Interviewer: The surface in question is a mixed one: greasy side chains on two strands, flanked by charged residues, with a helix and several polar loops beside them. It belongs to a bacterial protein described as a putative Se/S carrier protein-like domain. The binder is a nanobody. Both chains are numbered sequentially from their first residue.
Target sequence: MNDVILFYSTNVALKMEKLVKAGGITAKLIPAPRHLSSDCTFALRFDRRRRAAVERILHNNEIEHAGIHPLDRF
Starting nanobody: QVQLVESGGGLVQAGGSLRLSCAASGRTISTYDIAWFRQAPGKEREFVAAVNRGGDTYYADSVKGRFTISRDNAKNTVFLQMNSLKPEDTAVYYCAAIRNRGSGGPRGGIAYWGQGTQVTVSS

Structure prediction before any mutation:
């Protein structure tokens, strides 16, 4: 099961991808899913089981984002 | 509105090179960030490279050192030079125009997508 972090800007999304991967977390940068936001460009997809580690990285590095959302099926 | 048309895809042997173009019409791209994404069959569309309005460039780790993105605002076109191609680079490549947040304007997001160009890298 996967979660995504939504981002408003390219450089912030790429910074977060680098930080997450440096922490040993598998992640992929995808276009922001259309059903989650019209304002965001990128989403960083990661395993939901790593959410606590991802949240620490966001807080410790003060990463601007539009929240973390589940990637649920229809 | 803006139309984006990708070109330059094709079949190439591993180790080869291709140059993709993303030509825009309708509006100048000088106020947009431009990104390339790619999608292999059965996979989700993934980030490849981006160039912002100021000319700064960004790359996915999987392509860094092999791909070069550039923009030519006078030609209203963005290029992706792809060197040292691998079979894993096989995908449909899409360009996207990204609306930046600005004072008084809408927030960011992908405003426009191209229709894609196929890149196939044979071993």
């Amino acid at each position: 099961m996967n979660d995504v972090i939504l981002f408003y800007s390219t450089n912030v999304a790429l910074k977060m991808e680098k930080l997450v991967k440096a922490g040993g977390i598998t992640a992929k940068l995808i276009p922001a899913p259309r059903h989650l936001s019209s304002d965001c460009t990128f989403a960083l997809r990661f395993d939901r089981r790593r959410r606590a580690a991802v949240e620490r990285i966001l807080h410790n590095n003060e990463i601007e984002h539009a929240g973390i959302h589940p990637l649920d099926r229809f | 509105q803006v139309q984006l048309v990708e070109s330059g895809g094709g079949l190439v042997q591993a180790g080869g090179s291709l140059r993709l173009s993303c030509a825009a019409s309708g509006r100048t791209i000088s106020t947009y960030d431009i990104a390339w994404f790619r999608q292999a069959p059965g996979k989700e569309r993934e980030f490849v490279a981006a160039v912002n309005r100021g000319g700064d460039t960004y790359y996915a780790d999987s392509v860094k050192g092999r791909f070069t993105i550039s923009r030519d605002n006078a030609k209203n076109t963005v290029f992706l030079q792809m060197n040292s191609l691998k079979p894993e680079d096989t995908a449909v490549y899409y360009c996207a125009a990204i609306r930046n947040r600005g004072s008084g304007g809408p927030r960011g997001g992908i405003a426009y997508w191209g229709q894609g160009t196929q890149v196939t890298v044979s071993s």

Interviewer: What does the nanobody hold at the outset, and how do we know?

Designer: Structures and binding effects alike are computed here, not measured. In the starting model, the binder's framework residue F47 packs on the target's L14, L29 and F42, while framework residues E44 and E46 form salt bridges with the target's R45 and K28. From the CDR3 loop, I98 packs on the target's T41 and F42, and R101 pairs with its E64. This design is the first baseline.

Interviewer: The first round makes one substitution in CDR2: A to L at position 50. What happens?

Designer: The new version is much more likely to bind, by the model, and becomes the baseline. A50 hardly reaches the target's T10, whereas L50 packs on both T10 and F42. The binder's I98 also gains T10, and its I110 gains P31. The likely reason is size: leucine offers more greasy surface than alanine.

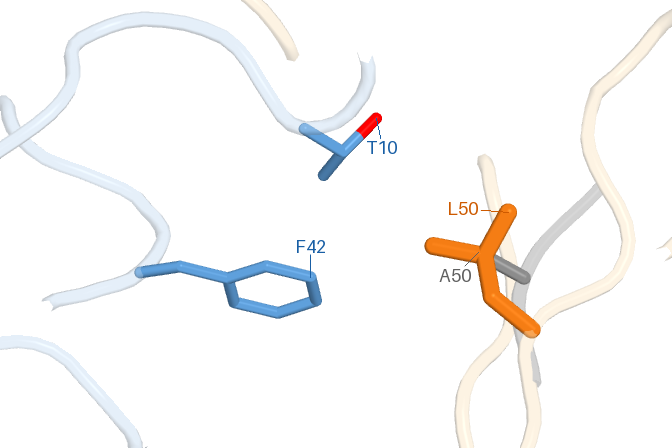
A to L at position 50, with the old side chain in gray, the new one in orange and the target's T10 and F42 in blue. Throughout, dashed lines are the polar contacts of just the one model drawn; the text follows the consensus of the predictions, so the two can differ.

Interviewer: Next come two CDR3 substitutions together: S to D at position 103 and G to Y at position 108.

Designer: The pair scores above the baseline, by the model, and is carried forward. Position 103 has no steady target contact before or after. G108 only grazes the target's S38, D39 and C40, while Y108 packs on D39, perhaps because it has a side chain to offer. The binder's N100 loses a hydrogen bond to T10 in this model. The two effects can't be separated.

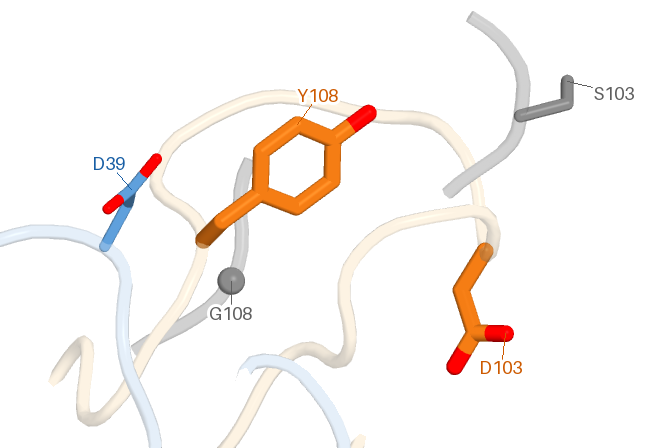
G to Y at position 108 and S to D at position 103, near the target's D39.

Interviewer: Now D to Y at position 33, in CDR1, along with R to Y at position 101, in CDR3.

Designer: This pair is expected to hurt badly, so the baseline stays. D33 hydrogen-bonds to the target's T10. R101 packs on the target's Y8 and hydrogen-bonds with it, partly backbone to backbone. With both tyrosines in place, the model finds no dependable placement, so new contacts can't be read. Losing two charged side chains from a polar edge may be part of it.

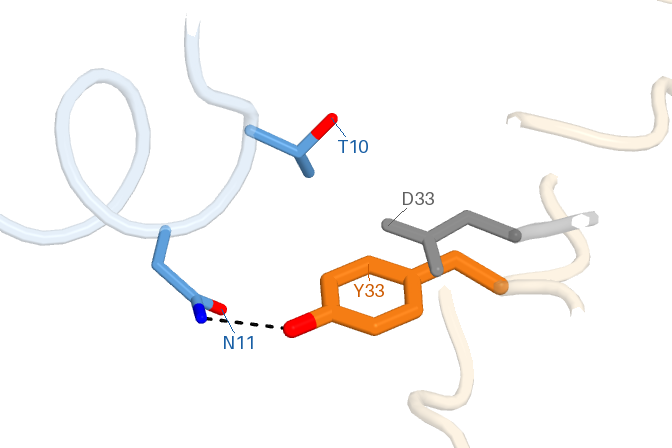
D to Y at position 33, beside the target's T10 and N11.

Interviewer: The same baseline then takes A to K at position 35, in CDR1, and I to L at position 98, in CDR3.

Designer: It falls far below the baseline in predicted binding and is dropped. A35 lightly touches the target's F42, and I98 packs on T10, T41 and F42. The variant has no trustworthy pose. A charged lysine facing F42 looks like a poor match, but this round can't say which substitution does the damage.

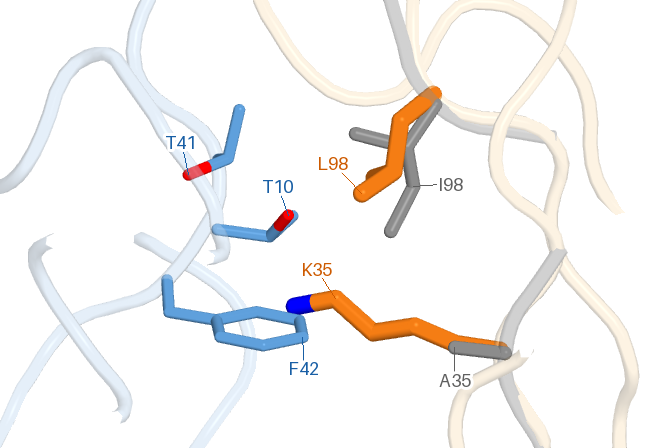
I to L at position 98 and A to K at position 35, laid onto the earlier pose near the target's T10, T41 and F42.

Interviewer: What about L to S at position 50 with R to D at position 99?

Designer: Much less likely to bind, by the model; the baseline holds. L50 packs on the target's T10 and F42, and R99, in CDR3, only brushes T41. No reliable interface is predicted afterward. Serine is smaller and more polar than leucine, which probably suits F42 less, though the charge reversal at 99 may contribute.

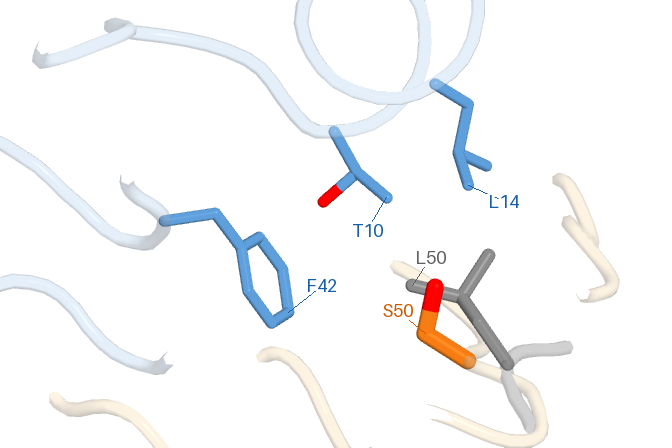
L to S at position 50, near the target's T10, L14 and F42.

Interviewer: A single CDR3 substitution follows: P to Q at position 106.

Designer: No real change is predicted, so the baseline is kept. Neither P106 nor Q106 makes steady contact with the target, which probably explains the flat result. Elsewhere, the binder's E46 stops packing on the target's K28 in the model, without a visible penalty.

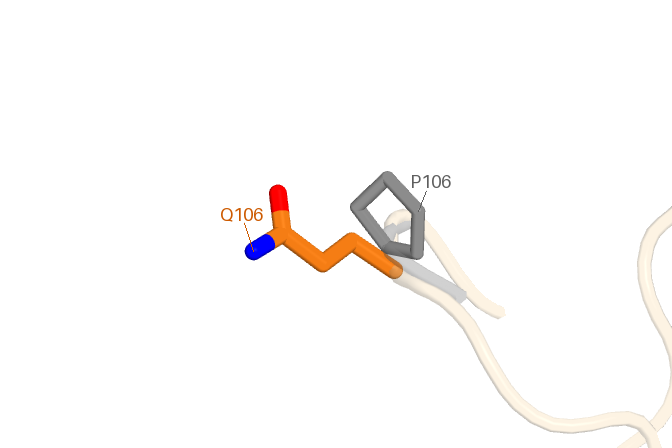
P to Q at position 106, with no target residue close enough to be drawn.

Interviewer: Then R to D at position 101 and I to Y at position 110, both in CDR3.

Designer: Together they are expected to hurt severely, and the baseline remains. R101 holds the target's Y8; I110 packs on P31 and T41. The variant's pose can't be trusted. One plausible factor is the reversed charge at 101, where the starting arginine pairs with the target's acidic E64. The bulkier ring at 110 could matter too.

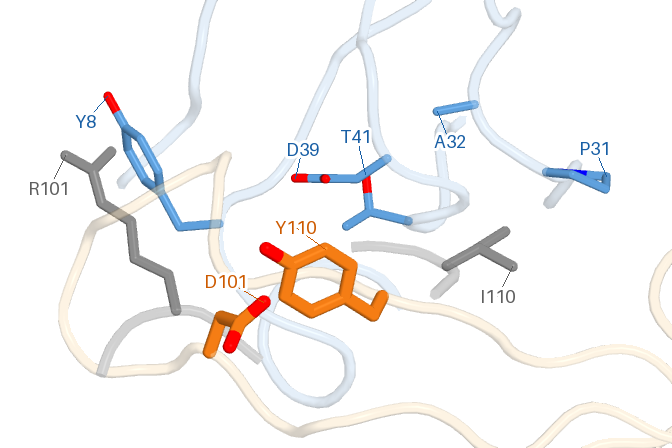
I to Y at position 110 and R to D at position 101, among the target's Y8, P31, A32, D39 and T41.

Interviewer: Four substitutions arrive at once: D to T at 33, A to L at 35, L to V at 50 and I to E at 98.

Designer: The combination scores far below the baseline, by the model, and isn't kept. It disturbs D33's hydrogen bond to the target's T10, A35's light touch on F42, and the packing of L50 and I98 on that same area. No firm pose replaces them. A negative charge at 98, next to F42, seems unfavorable, but blame can't be divided.

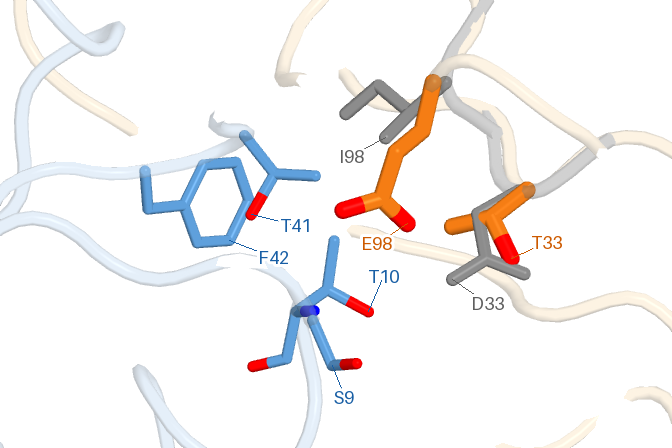
I to E at position 98 and D to T at position 33, laid onto the earlier pose near the target's S9, T10, T41 and F42.

Interviewer: Another set of four: L to I at 50, N to H at 100, G to H at 109 and I to Y at 110.

Designer: Binding is predicted to be much weaker, and the baseline stands. Beyond the packing of L50 and I110, N100 packs on the target's S9, and its side chain hydrogen-bonds to the backbone of T10. G109 skims D39, C40 and T41. The model can't place the variant with confidence. Three larger CDR3 side chains may crowd the loop, though none is tested alone.

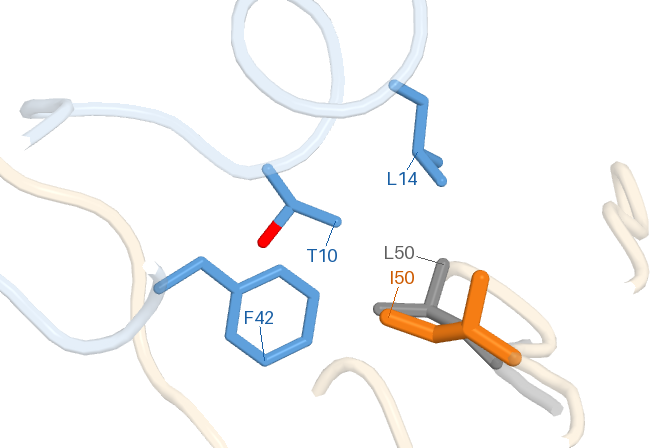
L to I at position 50, near the target's T10, L14 and F42.

Interviewer: And D to N at 33, A to G at 35, R to F at 101 and Y to S at 108?

Designer: Far less likely to bind, by the model, so nothing carries over. D33 and R101 supply polar contacts to the target's T10 and Y8, A35 touches F42, and Y108 packs on D39. Afterward there is no dependable pose. Both charged residues become neutral, which may weaken that polar edge, but four changes share the result.

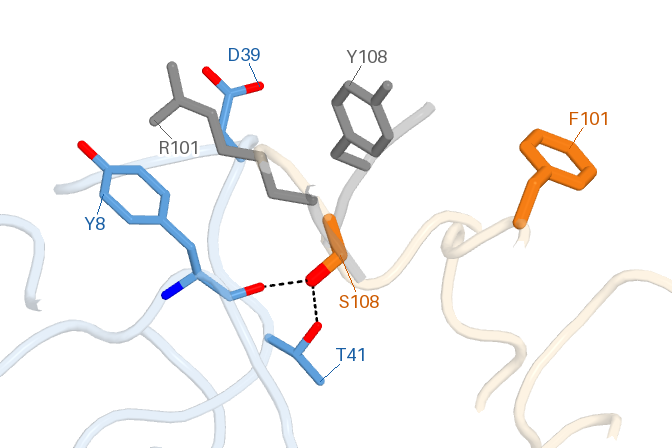
Y to S at position 108 and R to F at position 101, near the target's Y8, D39 and T41.

Interviewer: Two aromatics in CDR3 next: I to F at position 98 and Y to F at position 108.

Designer: The pair is expected to hurt greatly, and the baseline survives. F98 still packs on the target's T10, T41 and F42, but F108 loses steady contact with D39. The binder's E44 moves from I30 and R45 to a salt bridge with K28, its L50 gains L14, and its R45 leaves P31. Phenylalanine's larger ring at 98 may disturb the neighbors; the contacts don't settle it.

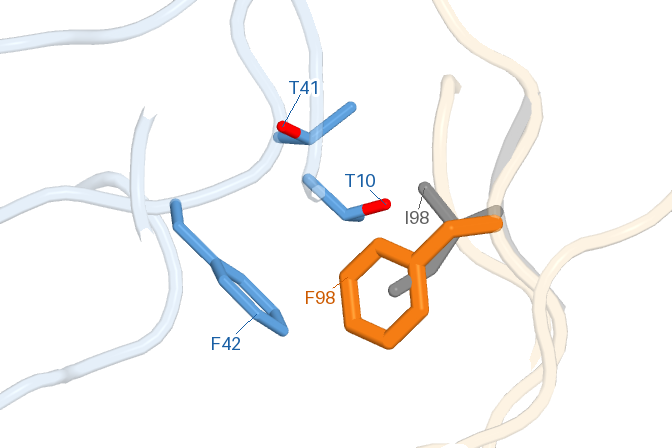
I to F at position 98, near the target's T10, T41 and F42.

Interviewer: Position 98 then changes alone, I to N.

Designer: It lands far below the baseline in predicted binding. I98 packs on the target's T10, T41 and F42; N98 keeps only T41. Here the effect belongs to one substitution, and the likely cause is a polar side chain replacing a greasy one beside F42. The baseline is unchanged.

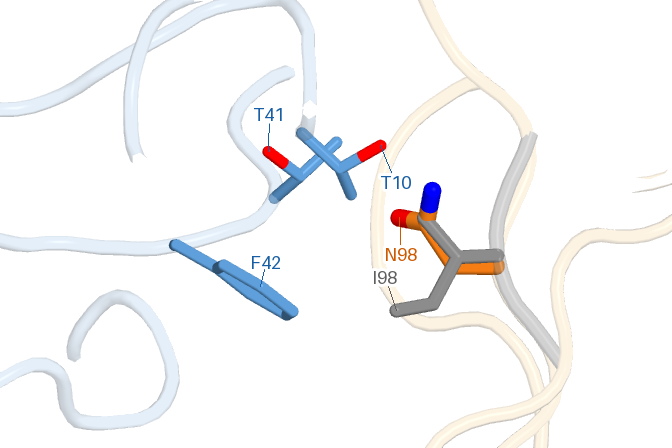
I to N at position 98, with the target's T10, T41 and F42.

Interviewer: And I to L at 98, also alone?

Designer: Much less likely to bind, by the model, and not adopted. Yet L98 packs on the same target residues as I98: T10, T41 and F42. The contacts don't explain the drop. It does show that leucine here is predicted to be harmful without the lysine at 35 that accompanied it earlier.

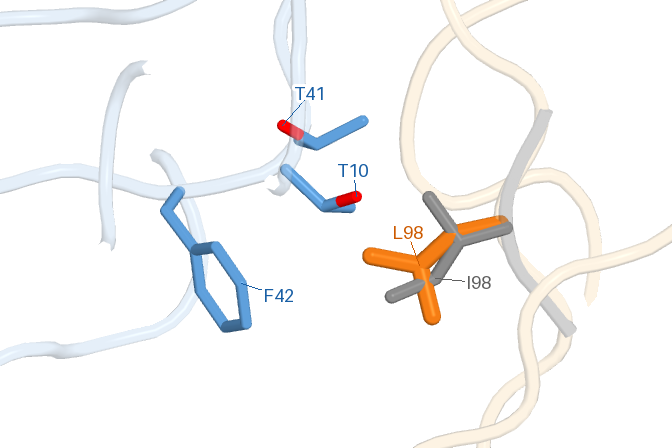
I to L at position 98, with the target's T10, T41 and F42.

Interviewer: The next round pairs I to R at position 98 with G to E at position 109.

Designer: A large loss is predicted, and the baseline stays put. The greasy packing of I98 and the light contact of G109 with the target's D39, C40 and T41 give way to an unreliable pose. Arginine's charge probably suits the ground beside F42 poorly, while a glutamate near D39 could add repulsion. The round doesn't separate them.

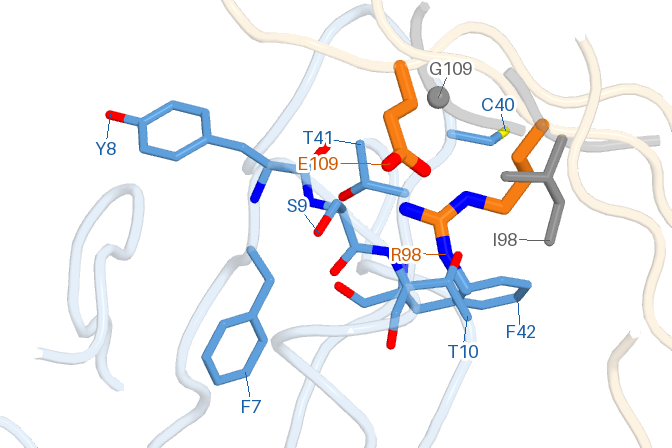
I to R at position 98 and G to E at position 109, among the target's F7, Y8, S9, T10, C40, T41 and F42.

Interviewer: Then A to L at position 35 with R to H at position 101.

Designer: The model puts this far below the baseline, so it goes no further. L35 does pack on the target's F42, but H101 has no steady target contact. R107 of the binder picks up Y8 and a salt bridge with E64, and G109 pairs with D39 through the backbone. Against that, D33 loses T10, I98 loses F42 and N100 loses S9. The gains apparently don't make up for the losses.

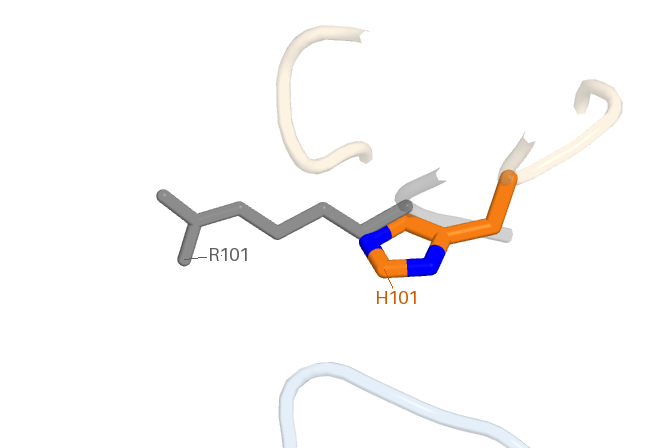
R to H at position 101, with the old binder laid onto the new pose and no target residue close enough to be drawn.

Interviewer: Four more: L to Y at 50, R to V at 101, Y to T at 108 and G to H at 109.

Designer: This set is expected to hurt badly, and the baseline is retained. The binder shifts on the target. Y50 packs on T10 and L14 but not F42, and V101 holds nothing steadily. T108 gains hydrogen bonds with Y8, T10 and T41, and the backbone of H109 bonds to T41. Meanwhile D33 and I98 let go of T10, and E44 stops packing on R45. New hydrogen bonds evidently don't guarantee a better prediction.

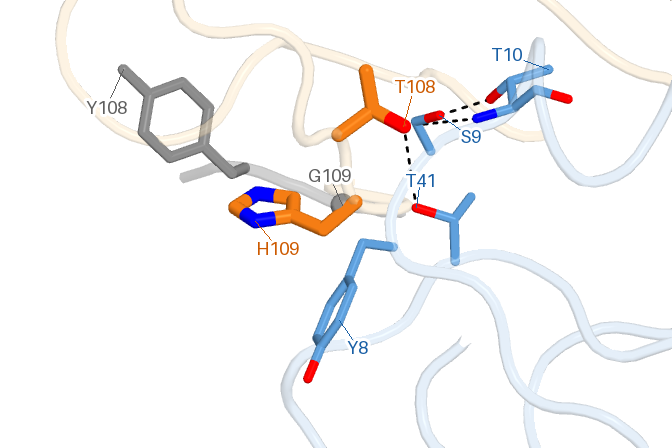
Y to T at position 108 and G to H at position 109, with the old binder laid onto the new pose near the target's Y8, S9, T10 and T41.

Interviewer: What of L to A at 50, D to S at 103, I to A at 110 and A to S at 111?

Designer: Predicted binding drops sharply, and the baseline is untouched. L50 and I110 both pack on the target, on T10 and F42 and on P31 and T41 respectively; D103 and A111 have no steady contact. The variant lacks a credible pose. Trimming two greasy side chains to alanine is a likely contributor, though not an isolated one.

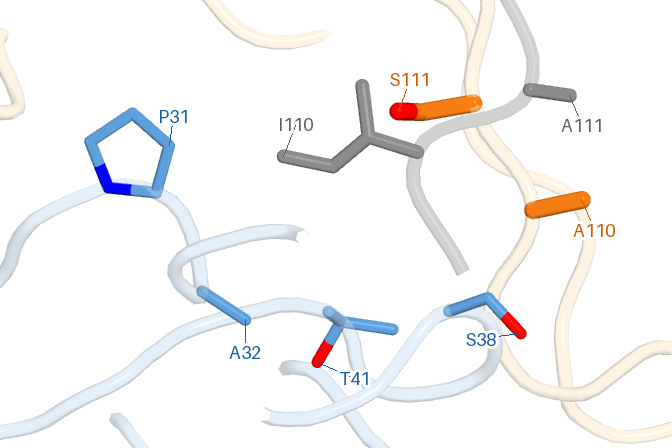
I to A at position 110 and A to S at position 111, laid onto the earlier pose near the target's P31, A32, S38 and T41.

Interviewer: A lone substitution now, N to F at position 100.

Designer: It is much less likely to bind, by the model, and is set aside. N100 packs on the target's S9 and hydrogen-bonds to the backbone of T10; F100 keeps no steady contact. R101 also loses its backbone pairing and packing with Y8, and I110 leaves P31. Phenylalanine's side chain can't form asparagine's hydrogen bond, a probable part of the loss.

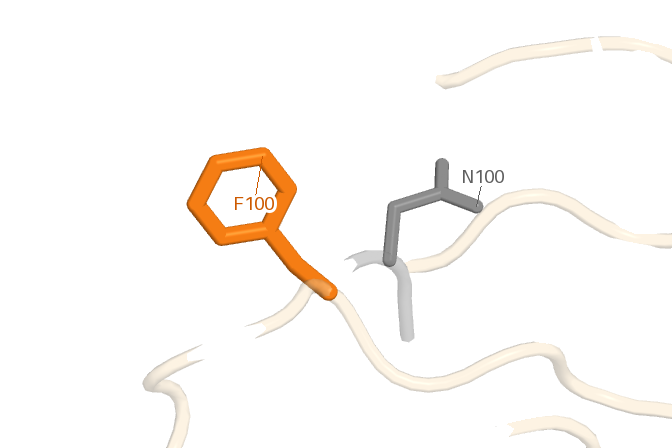
N to F at position 100, with the old binder laid onto the new pose and no target residue close enough to be drawn.

Interviewer: This round combines D to E at 33, N to S at 100, R to K at 101 and Y to P at 108.

Designer: The set is expected to help, plainly though not hugely, and it becomes the baseline. E33 keeps the hydrogen bond to the target's T10 and packs on it. S100 still packs on S9 and bonds to T10. K101 keeps Y8, adds a backbone hydrogen bond to S9 and forms a salt bridge with E64. P108 still packs on D39. L50, however, loses its packing on T10 and F42. Retained charge at 33 and 101 may help, but no single substitution earns the credit.

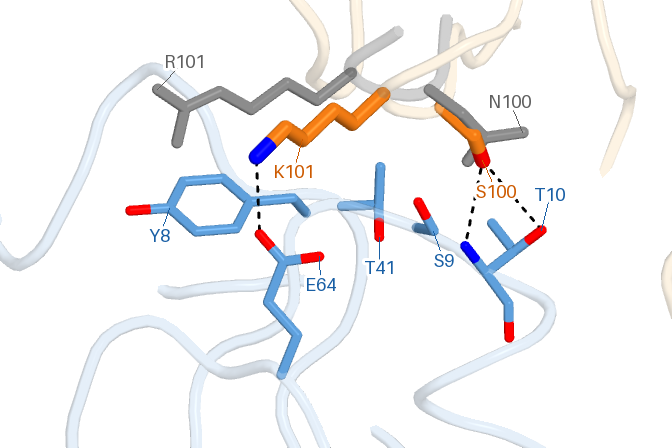
N to S at position 100 and R to K at position 101, near the target's Y8, S9, T10, T41 and E64.

Interviewer: Which design finishes as the overall best?

Designer: That last one, which scores far above the starting nanobody, by the model.
Final design: QVQLVESGGGLVQAGGSLRLSCAASGRTISTYEIAWFRQAPGKEREFVALVNRGGDTYYADSVKGRFTISRDNAKNTVFLQMNSLKPEDTAVYYCAAIRSKGDGGPRPGIAYWGQGTQVTVSS

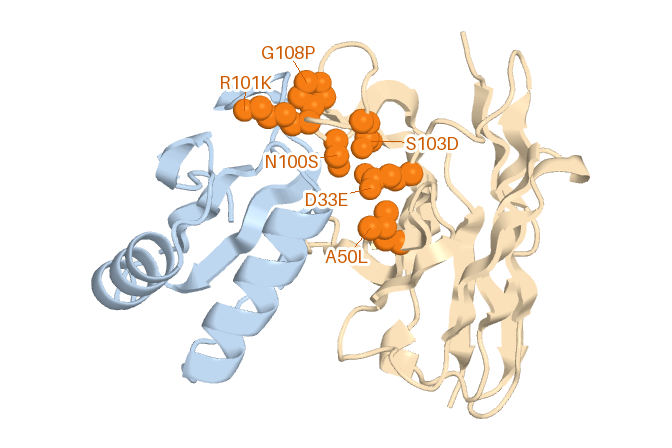
The whole final complex, with the target in pale blue, the binder in pale orange and the side chains that differ from the start as orange spheres.

Interviewer: So what does this target want from a binder?

Designer: The predictions favor a greasy center with a polar, charged rim. At the center, binder position 98 wants isoleucine against the target's T10, T41 and F42: asparagine and leucine each fail alone, and every other replacement fails in company. Position 50 prefers leucine to alanine in the one isolated comparison, although its packing fades in the final model. Isoleucine at 110, on P31 and T41, is worth keeping; tyrosine and alanine there appear only in losing combinations.

At the rim, position 100 suits a small polar side chain that reaches T10's backbone, as asparagine and serine do; phenylalanine alone is harmful. The evidence favors an acid at 33, near T10, and a positive charge at 101, near Y8 and E64, but both rest on combined substitutions. So does position 108, where tyrosine and proline both pack on D39 in favored designs.

The framework contacts also deserve protection: F47 on L14, L29 and F42, E44 with R45, and E46 with K28. They are never substituted, so their importance is inferred from the models. What to avoid is charged or polar side chains at 98, bulk at 100, and trading established contacts for new hydrogen bonds. Larger residues at 35 and 109 also look risky, though neither position is tested alone.